The target is centromere protein X from Otophysi: MAGQEREVVFKKETVSKLLMMFFKDDKSKVSNDTVILMAEMLRIFVIEATRRAIKQAENEDCVGVDLEHVEKILPQLLLDF

The starting binder is an antibody Fv: VH: QVQLVQSGAEVKKPGSSVKVSCKASGGSLSNFAVSWVRQAPGQGLEWMGWIHLGAGATNYAQKFQGRVIITADESSNTAYMELNSLKSEDTAVYYCAKKLNILELFLESRTGRQLGIWGQGTMVTVSS VL: DIVLTQTPLSLPVSLGDQASISCRSSQSLSDLSVYTYLHWYLQKPGQSPKLLIYKVSDRASGVPDRFSGSGSGTDFTLKISRVEAEDLGVYFCSQGVFGESPTFGAGTKLELK

Predicted starting complex, target first:
């Protein structure tokens, strides 16, 4: 079996900086485990949205995935999440 | 931890209706979907539908479309399943269950919280 | 609807035996979502079903490691390395593919010889 494809992830530094934007004190921190949890949750959301949007485009016999396909699947995705 | 407690057993005549309740505690019905599943004696499990009160969304299995009505009441934190035009083959134990969602499956693998929350079941017997 | 076919329907065992239960789906459950929503439940006599394995292979909280799940695509397996008396009952596989009606296998009754 071919090796596992390279995992695409959100950079921990990016997620950490986004979380830190709302602290008023430069000494405030988020734990590493918190950053990891948030990064994984964001990754899962994007993967699921993408797979559903692809299926939506296929069901409509569209060439490629467009914004409208994403818009159609988001309400149900939020319910499933 | 969410818990689901169902109403008591019922004996019904053919052609009548039954309404089974499922009261949630330890969490609001506005935050998760409740599924209804039945099991005839000695048989397997059969999904009937679900309701997500917070989203105002319901979904019914095609087999039960037109005969089942699934509702929920926020103030009492209770979901209901009403099955109309009862027949003897509707004799079963009726379960409510918290529907599994992506976040719970993700979090359980990391926290060890208990998944698979089911009510205790409600026996409905349809006989003349 | 996605049909789940379990084999065997009855599995007589002696305590301490290894047990293996198969679940085959009518269509692939892989690559539909971020997870493969194939789950296993145990229903002991007089009780509601309890989640045993979720996402093919993940043990629910409190489930001992003698239970293992595996598989992909259309073929899935539940194994019990050493059957104990508390393991007796009916095992169901279930699929929870989002956008599909949930379905269950017919069940496998694990019982003493």
């Amino acid at each position: 079996m071919a090796g596992q494809e390279r995992e695409v992830v959100f950079k921990k530094e990016t997620v950490s900086k986004l979380l830190m934007m709302f602290f008023k004190d430069d000494k405030s921190k988020v734990s590493n485990d918190t950053v990891i949890l948030m990064a994984e949750m964001l990754r899962i959301f994007v993967i699921e949205a993408t797979r559903r949007a692809i299926k939506q485009a296929e069901n409509e016999d569209c060439v490629g995935v467009d914004l409208e396909h994403v818009e159609k699947i988001l309400p149900q995705l939020l319910l499933d999440f | 931890q969410v818990q689901l407690v169902q109403s008591g057993a019922e004996v019904k005549k053919p052609g009548s209706s039954v309404k089974v309740s499922c009261k949630a505690s330890g969490g609001s019905l506005s935050n998760f979907a409740v599924s209804w599943v039945r099991q005839a004696p000695g048989q397997g499990l059969e999904w009937m539908g679900w309701i997500h009160l917070g989203a105002g969304a319901t979904n019914y299995a095609q087999k039960f479309q037109g005969r089942v009505i699934i509702t929920a009441d926020e103030s009492s934190n209770t979901a209901y399943m009403e099955l109309n035009s009862l027949k003897s083959e509707d004799t079963a134990v009726y379960y409510c269950a918290k529907k599994l969602n992506i976040l719970e499956l993700f979090l359980e693998s990391r926290t060890g919280r208990q998944l698979g929350i089911w009510g205790q079941g409600t026996m409905v017997t349809v006989s003349s | 609807d996605i049909v789940l076919t379990q084999t065997p329907l009855s599995l007589p065992v002696s305590l301490g035996d290894q047990a293996s239960i198969s679940c085959r789906s009518s269509q692939s459950l892989s690559d539909l979502s971020v997870y493969t929503y194939l789950h296993w439940y145990l229903q002991k006599p007089g009780q509601s079903p309890k989640l045993l394995i979720y996402k093919v292979s993940d043990r629910a909280s409190g489930v001992p490691d003698r239970f293992s799940g595996s598989g992909s695509g259309t073929d899935f397996t539940l194994k019990i390395s050493r059957v104990e008396a508390e393991d007796l009952g009916v095992y169901f596989c279930s699929q929870g593919v989002f956008g599909e009606s949930p379905t269950f296998g017919a069940g496998t009754k694990l019982e003493l010889k």

The site consists of a helical face of the target (L37, E40, M41, I44, I47, E48 and R51) and the end of its chain (L79, D80 and F81). Heavy CDR3 spans both parts: heavy F106 lies on the helix, while heavy I102 and L103 make backbone hydrogen bonds with target D80 and F81. Heavy CDR2 covers target L79, light CDR1 meets target I44, I47, E48 and R51, and light F98 rests against target D80.

Numbering runs sequentially along each chain, not by an antibody scheme. All structures and binding effects here are computed rather than measured, so they may be mistaken. Each mutant is built on, and compared with, the best design so far, which I call the baseline.

## Heavy L103F with light V34Y

This mutant combines L to F at heavy position 103 with V to Y at light position 34, and it scores below the baseline. Heavy L103, in CDR3, normally sits against target M41 and F81, while light V34, in CDR1, covers target I44 and I47. Both substitutions put an aromatic ring where a smaller aliphatic group was already in contact, so crowding is plausible. However, the mutant has no reliable modelled pose, and this result cannot divide the blame.

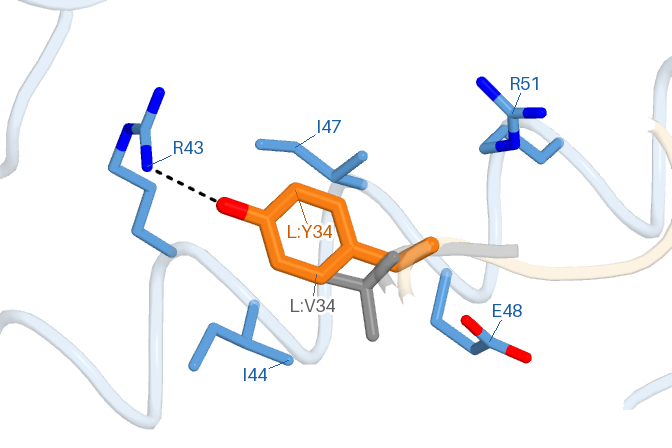
Light V34Y is shown near target R43, I44, I47, E48 and R51, with the old side chain gray, the new one orange and target residues blue. Dashes in these pictures mark polar contacts in a single prediction; the discussion ignores those that don't recur across predictions.

## Heavy A55Y with heavy R110W

With A to Y at heavy position 55 and R to W at heavy position 110, computed binding goes down sharply. In the baseline, heavy A55 in CDR2 touches target L79, and heavy R110 in CDR3 lies against target L37. Tyrosine needs much more room than alanine, and tryptophan replaces a flexible, charged chain with a rigid ring system. Either could disrupt the fit, but the modelled complex is too uncertain to say which does.

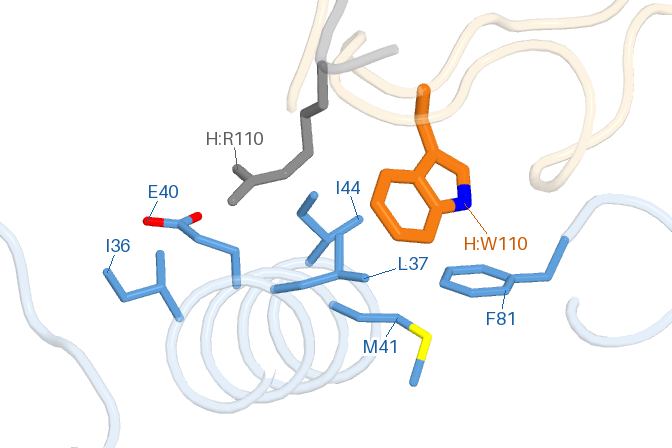
Heavy R110W is laid onto the earlier design's pose, near target L37, E40, M41 and I44.

## Light V34Y

Taken alone, V to Y at light position 34 is computed to be unfavorable. The tyrosine keeps valine's contacts with target I44 and I47 and its backbone hydrogen bond to target E48, and it adds a hydrogen bond to target R43. Elsewhere, though, light S33 loses its hydrogen bond to target E48, and heavy L103 stops packing against target F81. My reading is that accommodating the ring shifts the antibody enough to cost more than the new bond returns.

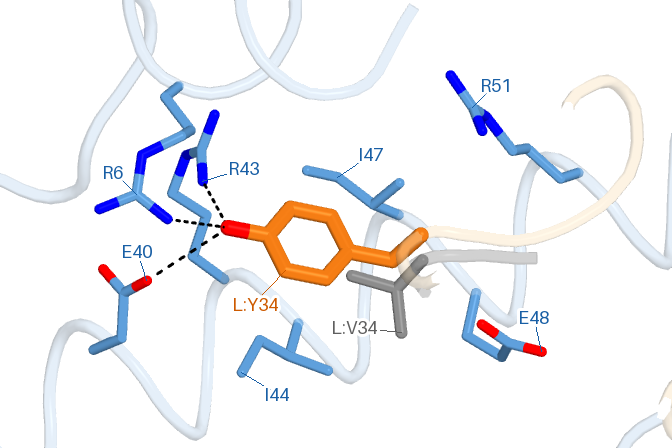
Light V34Y is shown with target R43, I44, I47 and E48 among the surrounding residues.

## Heavy N101F

Changing N to F at heavy position 101 leaves computed binding about the same. The asparagine in CDR3 touches target F81, whereas phenylalanine spreads across target L79, D80 and F81. Meanwhile heavy H52 loses its contact with target L79, so the ring may simply be trading one contact for another. The baseline is still the starting design.

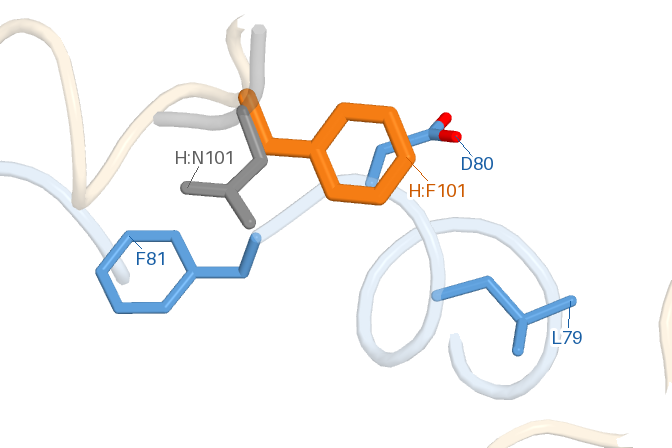
Heavy N101F is shown beside target L79, D80 and F81.

## Light Y35I

The predicted effect of Y to I at light position 35 is negative. This CDR1 tyrosine only grazes target I44, so little direct contact is at stake, yet the isoleucine mutant cannot be placed on the target with confidence. The contacts do not explain that. One possibility is that the ring supports the neighboring loops in a way a shorter, branched side chain cannot.

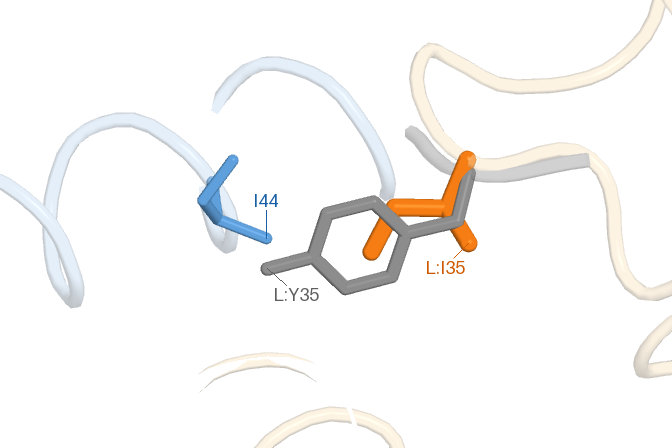
Light Y35I is shown next to target I44.

## Heavy A57K

A to K at heavy position 57 scores above the baseline. Alanine at this CDR2 position makes only marginal contact with target L79, while lysine reaches far enough to hydrogen bond with target Q76. A long, flexible side chain with a terminal amino group suits a polar partner at the edge of the site, and it probably helps by adding an interaction without displacing others. Heavy K57 joins the baseline.

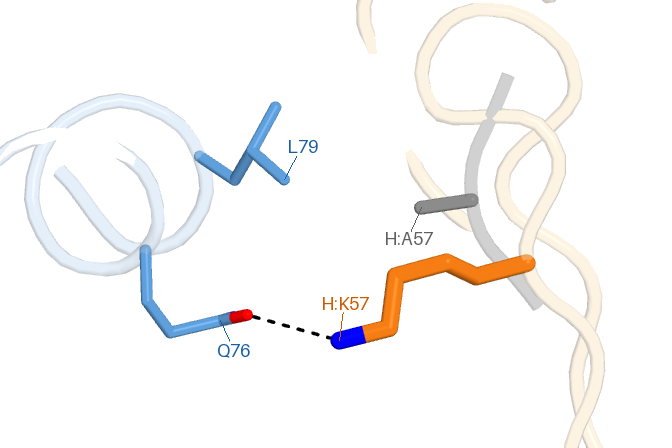
Heavy A57K is shown with target Q76 and L79.

## Heavy F106M

Computed binding goes down with F to M at heavy position 106. The phenylalanine in CDR3 covers target L37, E40, M41 and I44. Methionine keeps the others but loses target L37, and heavy R110 comes away from that leucine too. Methionine is still hydrophobic, but it is narrower and more flexible, which suggests that this patch of helix needs the breadth of a ring.

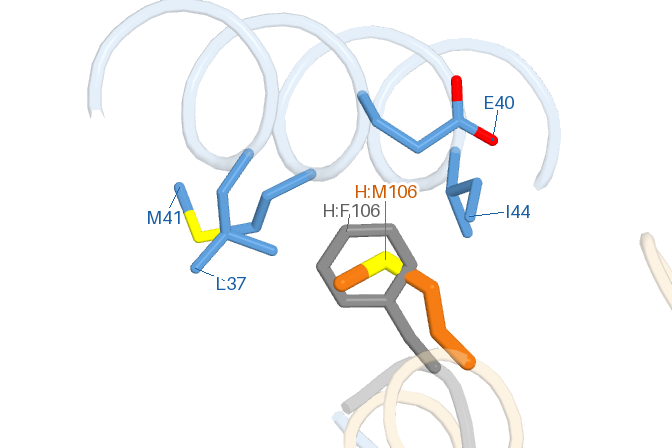
Heavy F106M is shown against target L37, E40, M41 and I44.

## Light F98L

Next is F to L at light position 98, which is computed to be unfavorable. The phenylalanine in light CDR3 lies against target D80, whereas leucine only brushes target Q76 and D80. Although aspartate is charged, its backbone and methylene group still offer a surface to pack against, and the flat ring appears to cover it better.

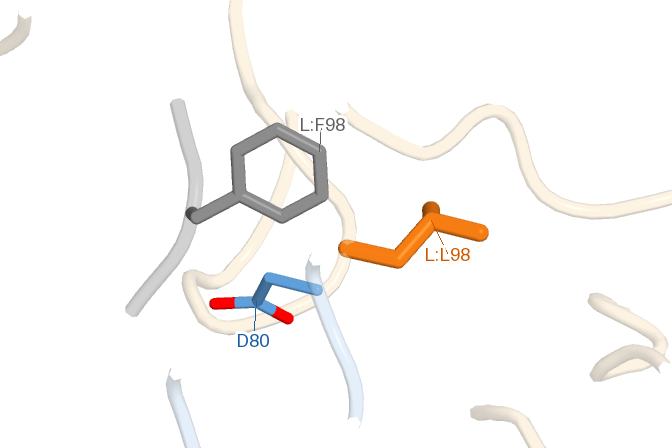
Light F98L is shown near target D80, with the old binder laid onto the new pose.

## Heavy L103V with light L32Y

Pairing L to V at heavy position 103 with L to Y at light position 32 has a negative predicted effect. Valine keeps the backbone hydrogen bond and packing with target F81, but no longer reaches target M41. In light CDR1, a leucine that just touched target R51 becomes a tyrosine lying against target K55 and E58 and hydrogen bonding to the latter.

At the same time, light D31 loses its backbone hydrogen bond to target R51, and light V34 loses target I44. Gains at the rim seem not to repay losses nearer the center, though the two substitutions cannot be judged separately.

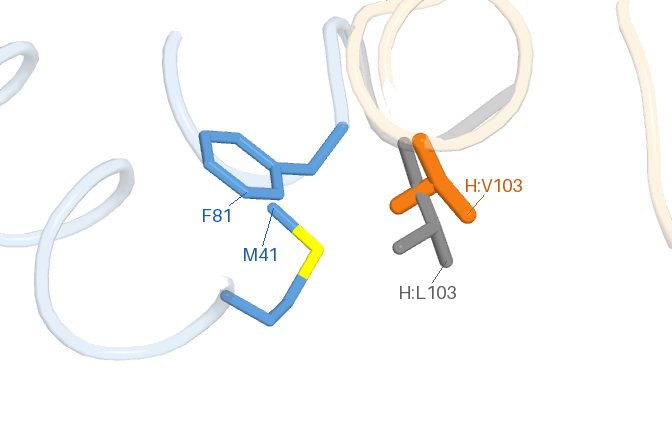
Heavy L103V is shown with target M41 and F81.

## Heavy N101T

N to T at heavy position 101 is computed to be favorable. Where asparagine only packed against target F81, threonine touches both target D80 and F81 and hydrogen bonds to the backbone of F81. Its short, branched side chain holds a hydroxyl close to the loop, apparently well placed for the end of the target chain. Since phenylalanine here added packing without a gain, the hydrogen bond is the likelier explanation. The baseline now carries heavy K57 and T101.

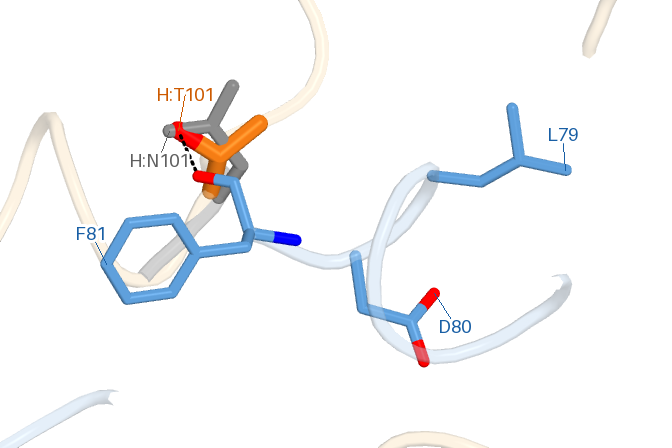
Heavy N101T is shown beside target L79, D80 and F81.

## Heavy L103R with light Y35E

The mutant with L to R at heavy position 103 and Y to E at light position 35 scores far below the baseline. No trustworthy pose emerges, so any explanation rests on the old contacts. Arginine brings a charge to where leucine met the hydrophobic target M41 and F81. Glutamate removes the ring near target I44 and adds a negative charge facing an already acidic helix. Either or both could be responsible.

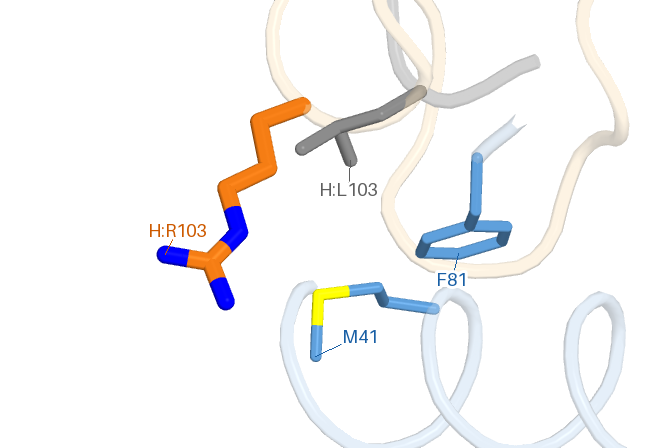
Heavy L103R is laid onto the earlier design's pose, near target M41 and F81.

## Heavy F106G

For F to G at heavy position 106, the predicted effect is strongly negative. Glycine removes the whole side chain that covered target L37, E40, M41 and I44, and it may loosen CDR3 as well. The pose becomes uncertain. Together with the milder loss from methionine, this suggests that the ring is a main anchor on the helix.

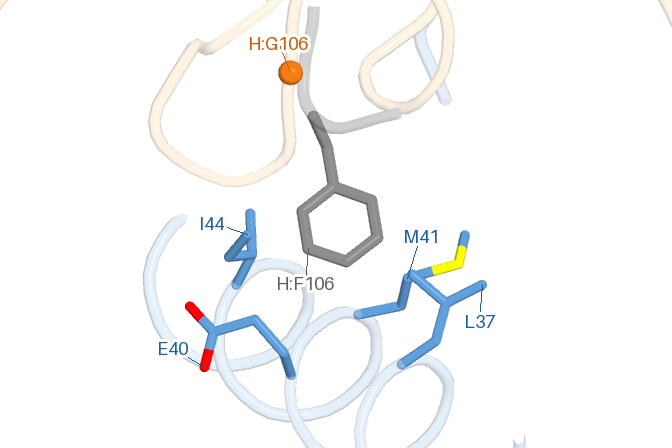
Heavy F106G is shown with target L37, E40, M41 and I44.

## Light F98G

F to G at light position 98 sends computed binding down steeply. The packing against target D80 fades to faint contact with target L79 and D80. Heavy W50 does pick up target L79, and light G99 gains a backbone hydrogen bond to target D80, but these evidently do not replace the ring. The order of phenylalanine, then leucine, then glycine fits a need to fill this space.

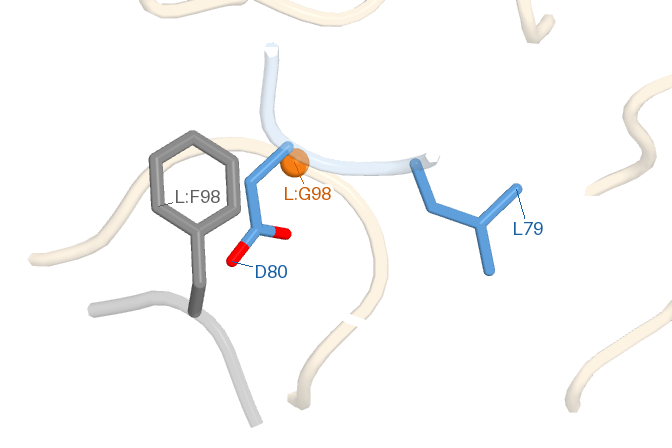
Light F98G is shown near target L79 and D80, with the old binder laid onto the new pose.

## Light Y35R

Y to R at light position 35 is computed to be very unfavorable. Arginine might seem a match for the nearby acidic residues, but it makes no lasting contact with the target. Light V34 also loses target I44, and heavy R110 loses a salt bridge with target E40. As with isoleucine, the cost looks indirect, consistent with the tyrosine holding other residues in position.

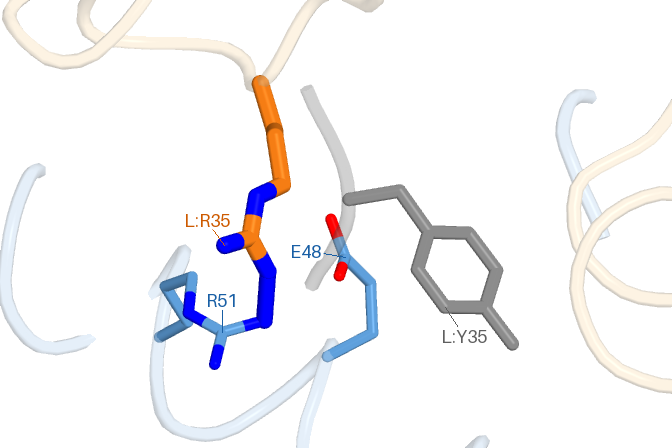
Light Y35R is shown near target E48 and R51, with the old binder laid onto the new pose.

## Heavy K99R with heavy R113E

Computed binding goes up with K to R at heavy position 99 plus R to E at heavy position 113, both in CDR3. Lysine hardly touched target D80, whereas arginine forms a salt bridge with it, as suits a longer side chain whose flat guanidinium group pairs well with a carboxylate. Heavy position 113 has no stable target contact before or after, and the salt bridge from heavy R110 to target E40 is lost.

The new bridge is the most visible explanation, but neither substitution is tested alone, and the charge reversal could also contribute. Both enter the baseline.

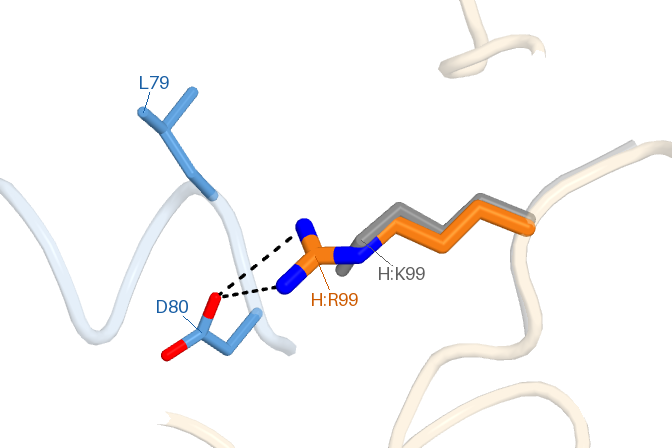
Heavy K99R is shown with target L79 and D80.

## Heavy S30N with light F98Y

Combining S to N at heavy position 30 with F to Y at light position 98 scores below the baseline. Heavy position 30, in CDR1, stays clear of the target with either residue. The light tyrosine keeps the contact with target D80 and adds one with target R52, so lost packing does not explain the drop. Its hydroxyl may be awkward to accommodate without a good hydrogen bond.

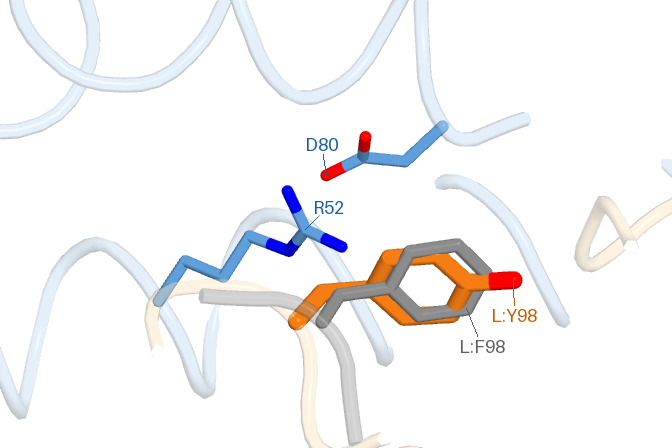
Light F98Y is shown with target R52 and D80.

## Heavy S30N

On its own, S to N at heavy position 30 has an essentially neutral predicted effect. Neither small polar residue makes a persistent contact with the target, and the serine stays. This points to light F98Y as the likely source of the previous loss.

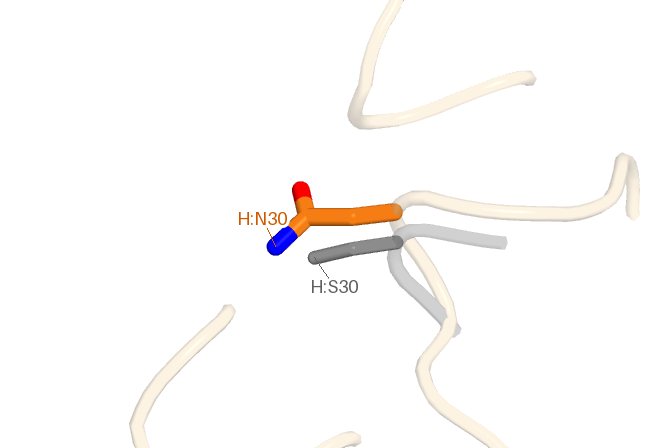
Heavy S30N is shown with no target residue close enough to draw.

## Light Y37L with light F98Y

Y to L at light position 37, together with F to Y at light position 98, is computed to be unfavorable. Neither residue at light position 37, in CDR1, contacts the target steadily, and light Y98 again lies against target R52 and D80. Light D31 gains a salt bridge with target R51 and light V34 packs against target E48, but heavy I102 loses its packing on target D80. The result fits a penalty for light Y98, while the effect of the leucine itself remains unknown.

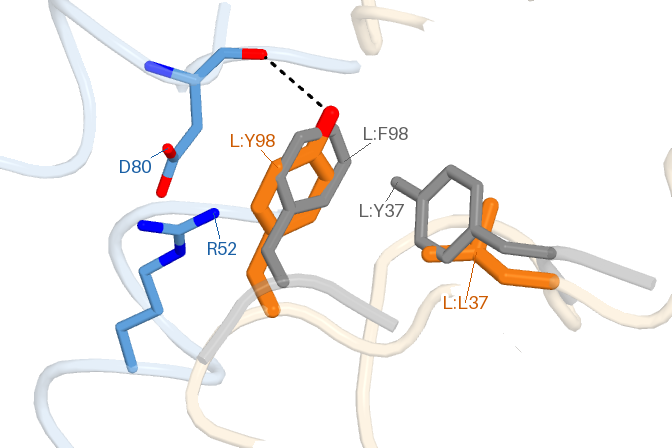
Light F98Y and Y37L are shown with target R52 and D80.

## What the target wants

The best design carries heavy A57K, K99R, N101T and R113E, with the light chain unchanged: VH: QVQLVQSGAEVKKPGSSVKVSCKASGGSLSNFAVSWVRQAPGQGLEWMGWIHLGAGKTNYAQKFQGRVIITADESSNTAYMELNSLKSEDTAVYYCAKRLTILELFLESRTGEQLGIWGQGTMVTVSS VL: DIVLTQTPLSLPVSLGDQASISCRSSQSLSDLSVYTYLHWYLQKPGQSPKLLIYKVSDRASGVPDRFSGSGSGTDFTLKISRVEAEDLGVYFCSQGVFGESPTFGAGTKLELK

It scores far above the starting design, and its predicted interface is moderately confident.

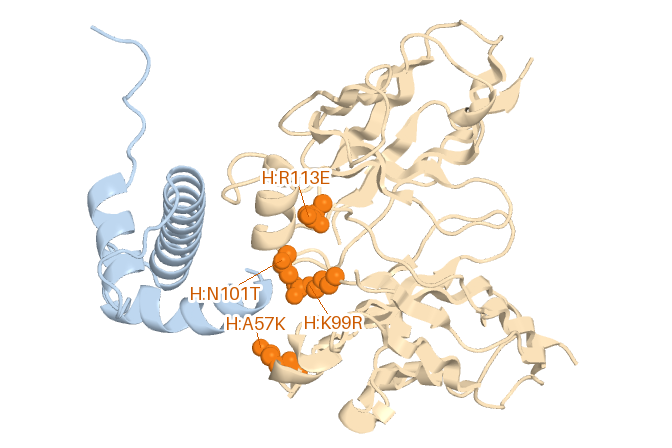
The whole final complex is shown with the target pale blue, the binder pale orange and the side chains that differ from the start as orange spheres.

On the helix, the predictions favor well-fitted hydrophobic side chains: phenylalanine at heavy 106 over target L37, M41 and I44, and compact valine at light 34 against target I44 and I47. Leucine at heavy 103, between target M41 and F81, also looks worth keeping, although it is only ever changed alongside another residue.

Near the end of the target chain, they favor precise polar partners around the backbone hydrogen bonds from heavy I102 and L103. That means lysine at heavy 57 for target Q76, threonine at heavy 101 for the backbone of target F81, and arginine at heavy 99 for target D80, the last supported only together with heavy E113. Phenylalanine is preferred at light 98, against that same aspartate.

The predictions argue against shrinking either phenylalanine, adding a hydroxyl at light 98, or replacing light Y35 despite its slight direct contact. They also discourage extra bulk, such as tyrosine at light 34, that gains a peripheral contact while disturbing established ones.